The target is an isochorismatase-like domain-containing protein from Actinomycetes.

Target sequence: MTADVLVVIDAQQVFADPESPWGSPMFAEAWPHIEKRVRSYGARVVVTRFVAPAMPEGAWVPYYKEWPFALEPSDSQLYQLVPGLEGRQAVDETTFGKWGAKLRAAIADARSVELVGVATDCCVISTALPMADAGIAVTVPAEACAGSTPDNHAKALDVMALYGPLITVER

Starting binder sequence: SITEEDEEIIFPVANYLIKEAKHMTDEEVEESSREVLEYFLREFGDEDVPDDIEFLYEVYEVMLAEALEVAEEERRQQ

Structure prediction before any mutation:
């Protein structure tokens, strides 16, 4: 049974490209499963993007000292959504987690969400946990998520599974 | 003192403003440039190291000049 809304986390060039410093080795395998769901949900799809802040602050300063290539405006090709999502309006955030006022507004009155995207162990889990805490029923299909590594992907799924019945991980 | 690692933030922050200037009026460029300068001084400045302060002002002045040129070029291309 499908959820009320599909949320696609950060399916962007910078995370999909195997040559990118931020590329997920699992994205190519996950993408067909994400794309199939996007087609199935039709208009009931919300997409998010990670984008760099203009001026990193606090702990983000040393983060971007390690990844200076990523300090680009939100219209950079780096942050473009992958083919198949062109033209969709995205919820942009400068944080790993995407749950906040914008995403809450984007899912409107949905009581359930299917959550897919990249990275399982970073932006996916950091969105899933607070969303579940807000009382939304979250389903995470493992095949439609891409981790930073297969091991980190599996660890993140195991942690999310502890939140049943709020979060249902499908393996 | 300002390090090579600090410059890996300072220069991209300046370049970000220059790229965004195509969407701005001159007044917006000037205001945004001052905000970037305040950020530079807060994050990388040390009043006990005048060469660092001078460097940050130089980056600011170059950034402002280039951003104003970008904003003007966009207006000419309407």
């Amino acid at each position: 049974m499908t959820a009320d809304v599909l949320v696609v986390i950060d399916a962007q060039q910078v995370f999909a490209d195997p040559e990118s410093p931020w590329g997920s080795p699992m994205f190519a395998e996950a993408w067909p499963h994400i794309e199939k769901r996007v087609r199935s949900y039709g208009a009931r799809v919300v997409v998010t993007r990670f984008v760099a802040p203009a001026m990193p602050e606090g702990a983000w300063v040393p983060y971007y000292k390690e990844w200076p290539f990523a300090l680009e405006p939100s219209d950079s090709q780096l942050y473009q959504l992958v083919p198949g999502l062109e033209g969709r309006q995205a919820v942009d955030e400068t944080t790993f987690g995407k749950w906040g006022a914008k995403l809450r507004a984007a899912i409107a009155d949905a009581r359930s969400v299917e959550l897919v995207g990249v990275a399982t162990d970073c932006c996916v889990i950091s969105t899933a946990l607070p969303m579940a805490d807000a009382g939304i029923a979250v389903t995470v299909p493992a095949e439609a998520c891409a981790g930073s590594t297969p091991d980190n992907h599996a660890k993140a799924l195991d942690v999310m599974a502890l939140y049943g019945p709020l979060i249902t991980v499908e393996r | 003192s300002i390090t090579e690692e600090d410059e890996e933030i300072i220069f991209p922050v300046a370049n970000y403003l220059i790229k965004e200037a195509k969407h701005m009026t001159d007044e917006e460029v000037e205001e945004s440039s001052r905000e970037v300068l305040e950020y530079f001084l807060r994050e990388f400045g040390d009043e006990d190291v005048p060469d660092d302060i001078e460097f940050l002002y130089e980056v600011y002045e170059v950034m402002l000049a280039e951003a104003l040129e970008v904003a003007e070029e966009e207006r000419r291309q309407q």

All structures and binding changes described here are predictions from a computational model, not experimental observations.

## Candidate 1: P12V

The starting binder is the first reference, and its P12, in helix 1, rests against target L71. What happens when valine replaces this proline?

P12V is predicted to diminish binding. Valine still meets L71, but contacts shift elsewhere: helix 2 picks up target E57 and V61, while binder K19 loses target E72 and P73. The branched side chain may seat the binder less favorably, and P12 stays.

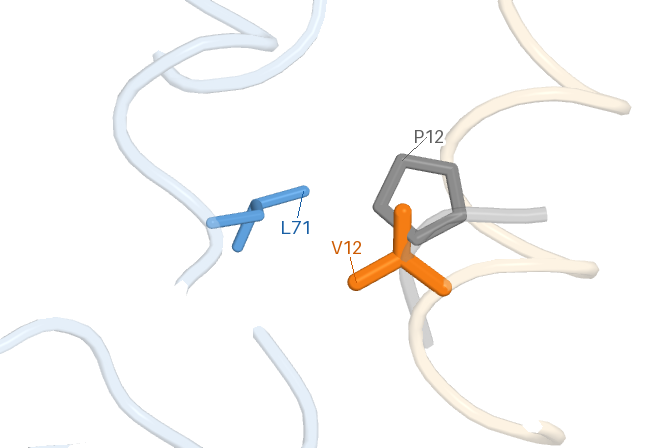
P12V beside target L71, with the old side chain gray, the new one orange and target residues blue. Dashes in these pictures mark polar contacts in a single prediction; the text counts only contacts that most of the models share.

## Candidate 2: V13L

Binder V13 only grazes target A54, M55 and P56. How does the longer leucine fare here?

The substitution is predicted to diminish binding sharply. The model finds no reliable placement for the binder, so there are no new contacts to read. Possibly the space is too tight for an extra carbon.

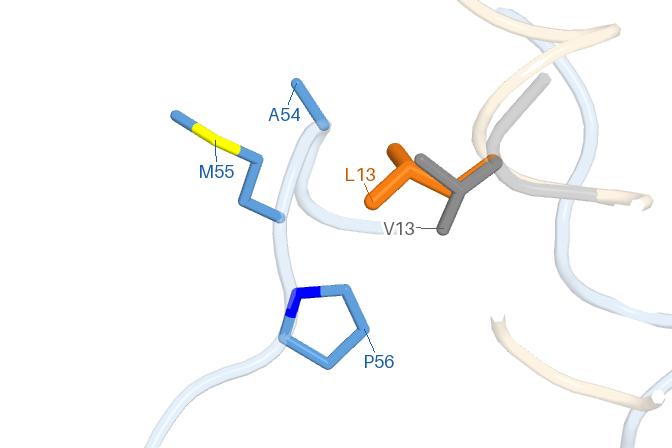
V13L with target A54, M55 and P56.

## Candidate 3: E8I

Binder E8 lies against target P68. What follows from trading its charged side chain for isoleucine?

E8I is predicted to greatly diminish binding, and the bound arrangement becomes uncertain. Although a hydrophobic residue might seem suited to a proline ring, isoleucine branches close to the backbone and may fit poorly. The contacts do not establish the cause.

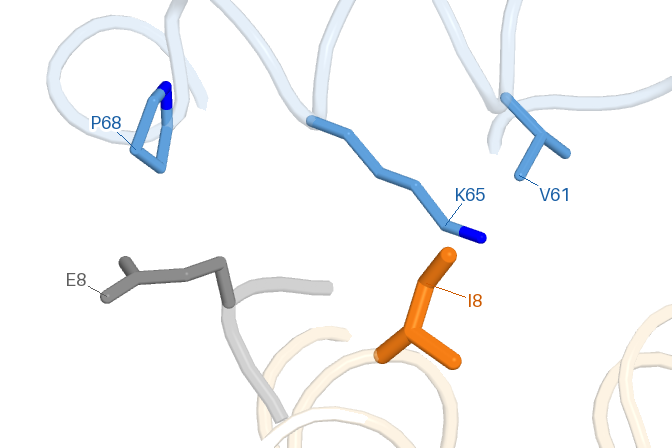
E8I laid onto the reference pose, with target V61, K65 and P68.

## Candidate 4: I9Y

Binder I9 touches Y64 and K65 on a target helix. What does tyrosine do in its place?

I9Y is predicted to boost binding greatly, and this candidate becomes the reference. Y9 keeps both contacts and also reaches target P56, V61 and L71, so its ring probably fills a largely hydrophobic hollow that isoleucine leaves partly empty. Elsewhere, binder Y16 gains a hydrogen bond to the backbone of target A52, binder E8 leaves target P68, and binder E43 comes close to target E57.

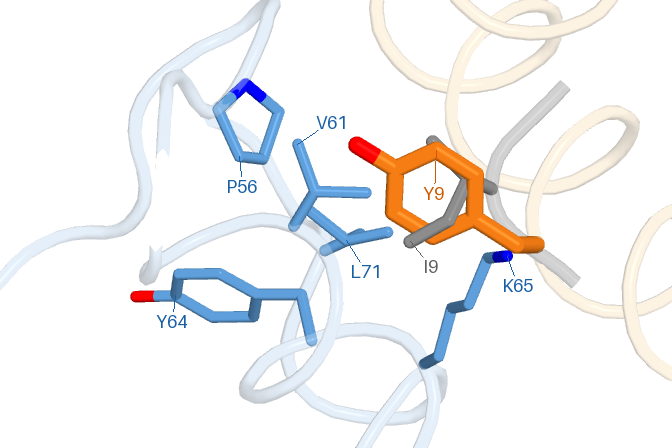
I9Y among target P56, V61, Y64, K65 and L71.

## Candidate 5: E43L

In helix 2, binder E43 now sits near target E57, which is also negatively charged. How does leucine compare?

The change is predicted to boost binding, so E43L joins I9Y in the reference. L43 settles against target V61. The likely benefit is twofold: repulsion between two acids disappears, and a hydrophobic contact forms.

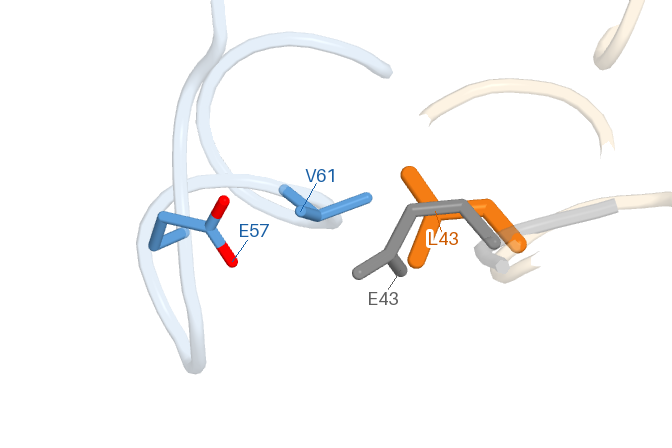
E43L with target E57 and V61.

## Candidate 6: Y16F

Binder Y16 touches target A52, P53, A54, L71, E72 and P73, and hydrogen-bonds to the A52 backbone. What is the effect of removing its hydroxyl?

Predicted binding stays about the same, and the reference keeps Y16. Phenylalanine loses the hydrogen bond but retains the same neighbors, suggesting that the ring matters more than the hydroxyl.

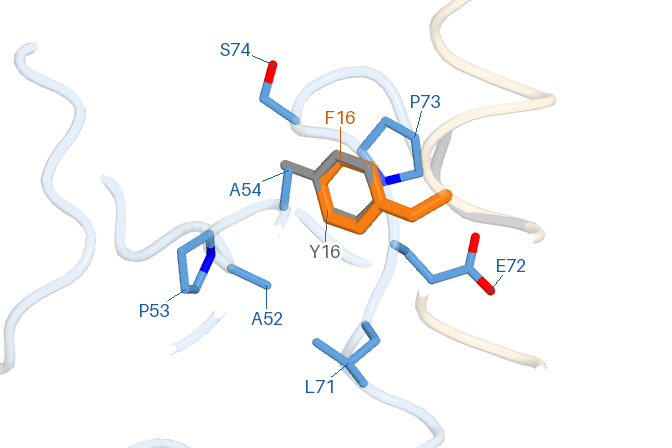
Y16F with target A52, P53, A54 and L71 through S74.

## Candidate 7: E20M

Binder E20 leans on target P73. Does methionine make a difference?

E20M is predicted to leave binding essentially unchanged and is not kept. Methionine meets the same proline and finds no further partner, so its greater hydrophobicity apparently adds little.

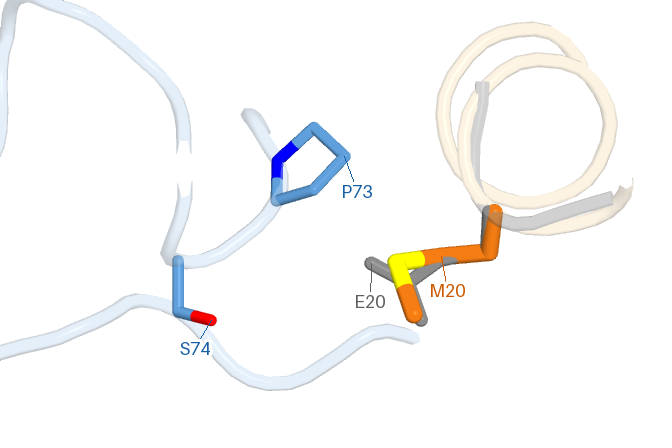
E20M beside target P73 and S74.

## Candidate 8: K19W

Binder K19 forms a salt bridge with target E72 and lies along target P73. What happens with tryptophan here?

Tryptophan is predicted to diminish binding severely, leaving no dependable model of the complex. It cannot form the salt bridge, but that need not be the cause: its large, rigid ring may simply be hard to accommodate beside this loop.

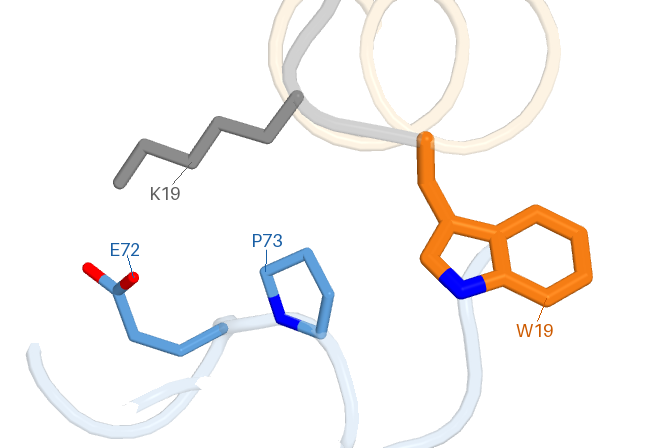
K19W laid onto the reference pose, with target E72 and P73.

## Candidate 9: Y9T and L43Y

Binder Y9 contacts target P56, V61, Y64, K65 and L71, while binder L43 touches V61. What comes of shrinking the first to threonine and enlarging the second to tyrosine?

Together, the substitutions are predicted to diminish binding greatly. T9 retains only target K65, while Y43 touches target E57 and V61 and hydrogen-bonds to the backbone of target G58. Emptying the hollow around position 9 is a plausible cause, though neither substitution is tested alone.

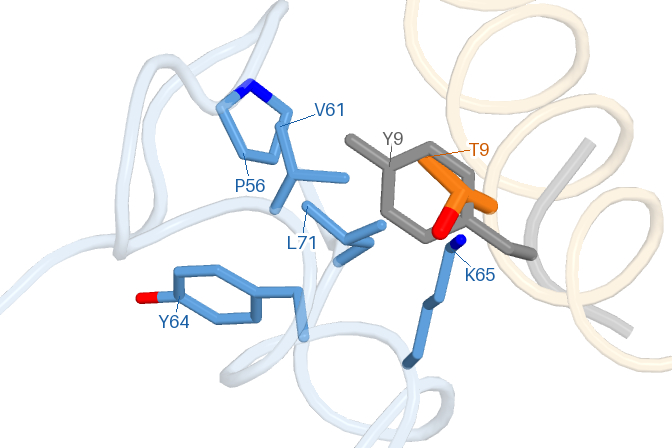
Y9T with target P56, V61, Y64, K65 and L71.

## Candidate 10: K22W

Binder K22 pairs with target D75 in a salt bridge. How does tryptophan perform at this position?

K22W is predicted to diminish binding by a large margin. W22 makes no consistent contact with the target. The salt bridge is gone, but the contacts alone cannot separate that loss from an indirect effect of adding a bulky ring.

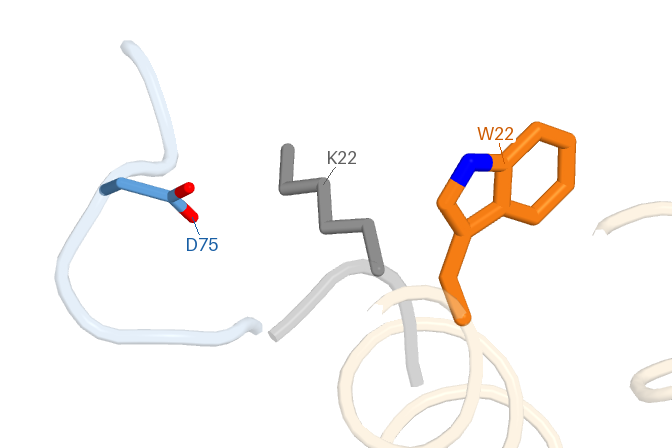
K22W near target D75.

## Candidate 11: K22T

The reference still has K22 paired with target D75. What if threonine takes its place?

This time, predicted binding hardly moves, and K22 is retained. Threonine also lacks a lasting target contact, so the salt bridge appears dispensable. The penalty for K22W therefore probably comes from tryptophan itself.

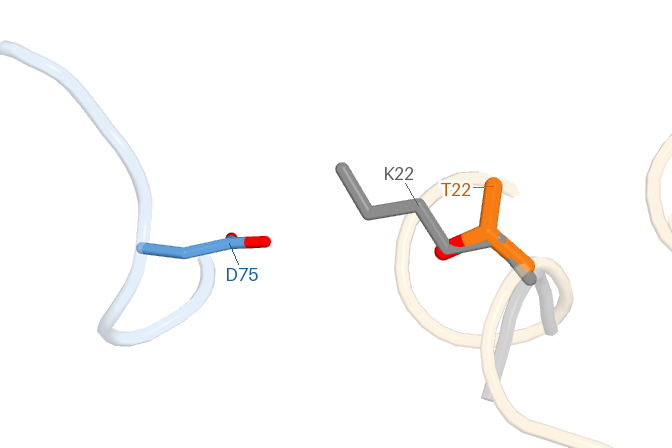
K22T near target D75.

## Candidate 12: Y9F

Binder Y9 sits among target P56, V61, Y64, K65 and L71. How does phenylalanine compare?

The two are predicted to bind about equally, so Y9 stays. F9 reaches all the same residues, which suggests that the gain over isoleucine comes from the aromatic ring and needs no hydroxyl.

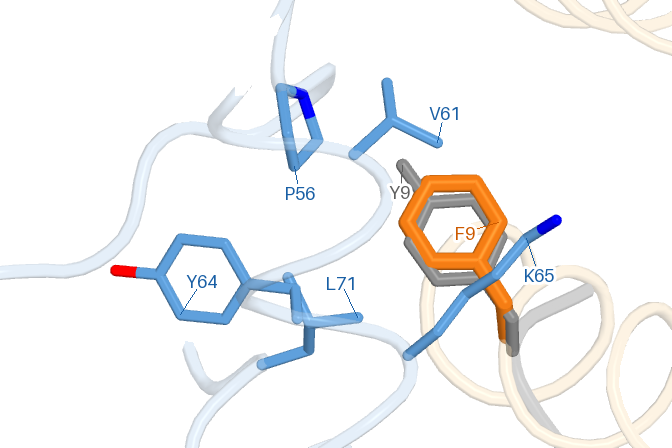
Y9F among target P56, V61, Y64, K65 and L71.

## Candidate 13: P12A and E20A

Binder P12 touches target L71, and binder E20 touches target P73. What happens when both become alanine?

The pair is predicted to boost binding, and both substitutions enter the reference. Each alanine keeps its predecessor's contact, while binder E5 now meets target K65 and binder E8 returns to target P68. Alanine favors helices, whereas proline lacks a backbone hydrogen-bond donor, so helix 1 may be better formed or better seated. Neither substitution can be credited separately.

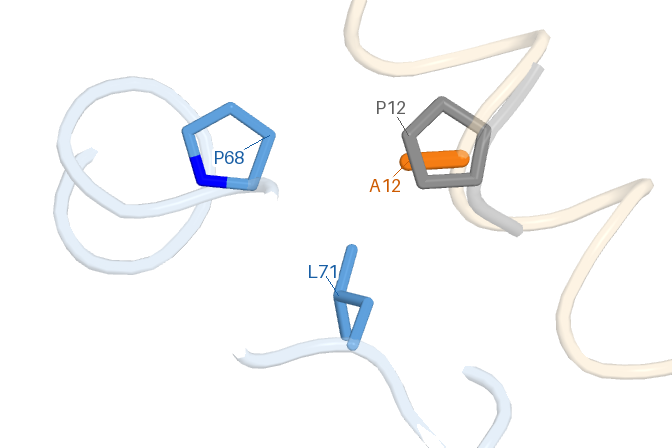
P12A with target P68 and L71.

## Candidate 14: E8R and K19S

Binder E8 rests on target P68, and binder K19 bridges to target E72 while touching P73. What do arginine at 8 and serine at 19 do together?

They are predicted to have little net effect on binding and are not carried forward. R8 has no stable target partner, and S19 keeps P73 but loses the salt bridge. Unless the substitutions offset each other, neither lost contact is essential. That points to the incoming side chains as the trouble in E8I and K19W.

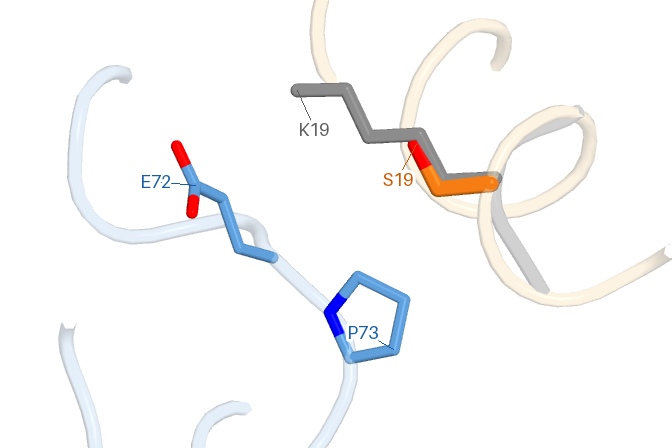
K19S beside target E72 and P73.

## Candidate 15: Y16F

With both alanines in the reference, binder Y16 still spans target A52 to A54 and L71 to P73, hydrogen-bonding to the A52 backbone. How does phenylalanine fare in this setting?

Again, binding is predicted to hold roughly level, and Y16 remains. F16 preserves the ring contacts, and binder K19 adds packing against target E72. The hydrogen bond seems optional in both settings.

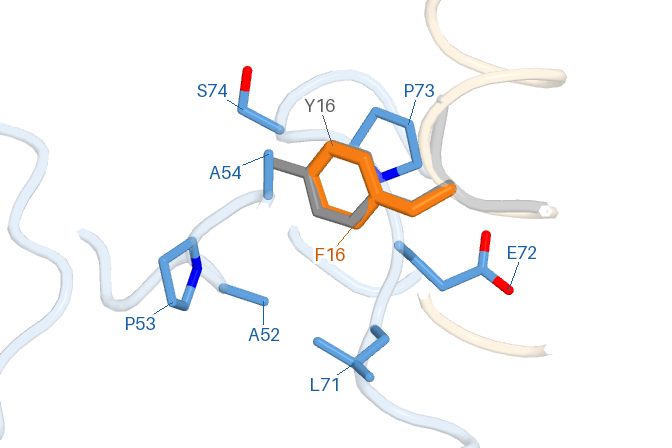
Y16F with target A52, P53, A54 and L71 through S74.

## Candidate 16: E8D and A20I

Binder E8 contacts target P68, and binder A20 contacts target P73. What results from a shorter acid at 8 and isoleucine at 20?

This combination is predicted to diminish binding steeply, so the reference stands. D8 loses P68, while I20 touches target A54 as well as P73. Binder Y16 gains a hydrogen bond to the backbone of target P53, but binder A12, Y16 and F44 lose their packing against target L71, A52 and K65, respectively. Isoleucine may wedge the binder out of position, although the aspartate could also be responsible.

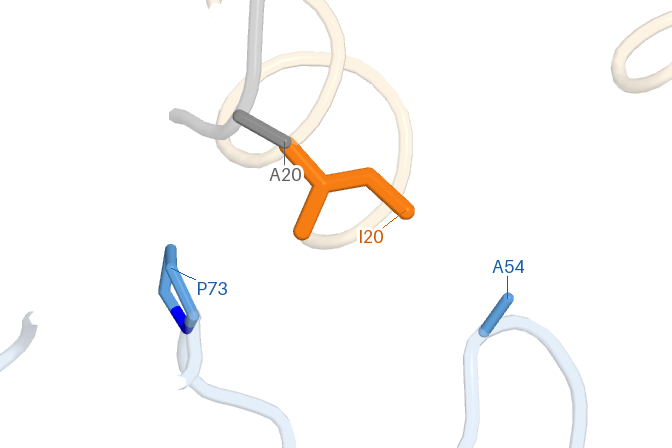
A20I with target A54 and P73.

## What the predictions favor

The best design overall is candidate 13, carrying I9Y, P12A, E20A and E43L. Together these are predicted to boost binding greatly over the start, and the interface is modelled with confidence.

Final binder sequence: SITEEDEEYIFAVANYLIKAAKHMTDEEVEESSREVLEYFLRLFGDEDVPDDIEFLYEVYEVMLAEALEVAEEERRQQ

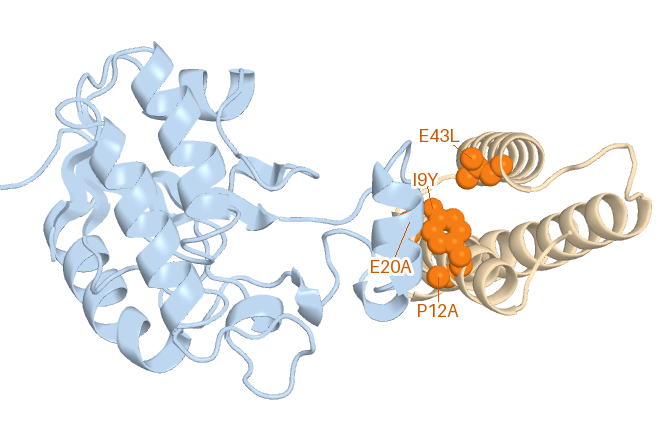
The final complex, with the target pale blue, the binder pale orange and side chains that differ from the start as orange spheres.

The predictions favor an aromatic ring at binder position 9, reaching target P56, V61, Y64, K65 and L71. Another ring at position 16 spans the target loops around A54 and P73. Tyrosine and phenylalanine serve about equally at both. On helix 2, binder Y39 lies against target M55 and P56, though its importance is untested, and position 43 does better with leucine against target V61 than with an acid near target E57. Alanines at binder positions 12 and 20 are favored as a pair.

The salt bridges from binder K19 and K22 appear less important, since small polar replacements are tolerated, with K19S tested only alongside E8R. The predictions argue against tryptophan at either site, valine at 12, leucine at 13 and isoleucine at 8, as well as Y9T with L43Y and E8D with A20I. Overall, they favor aromatic bulk where this target has room for it, and modest side chains close by.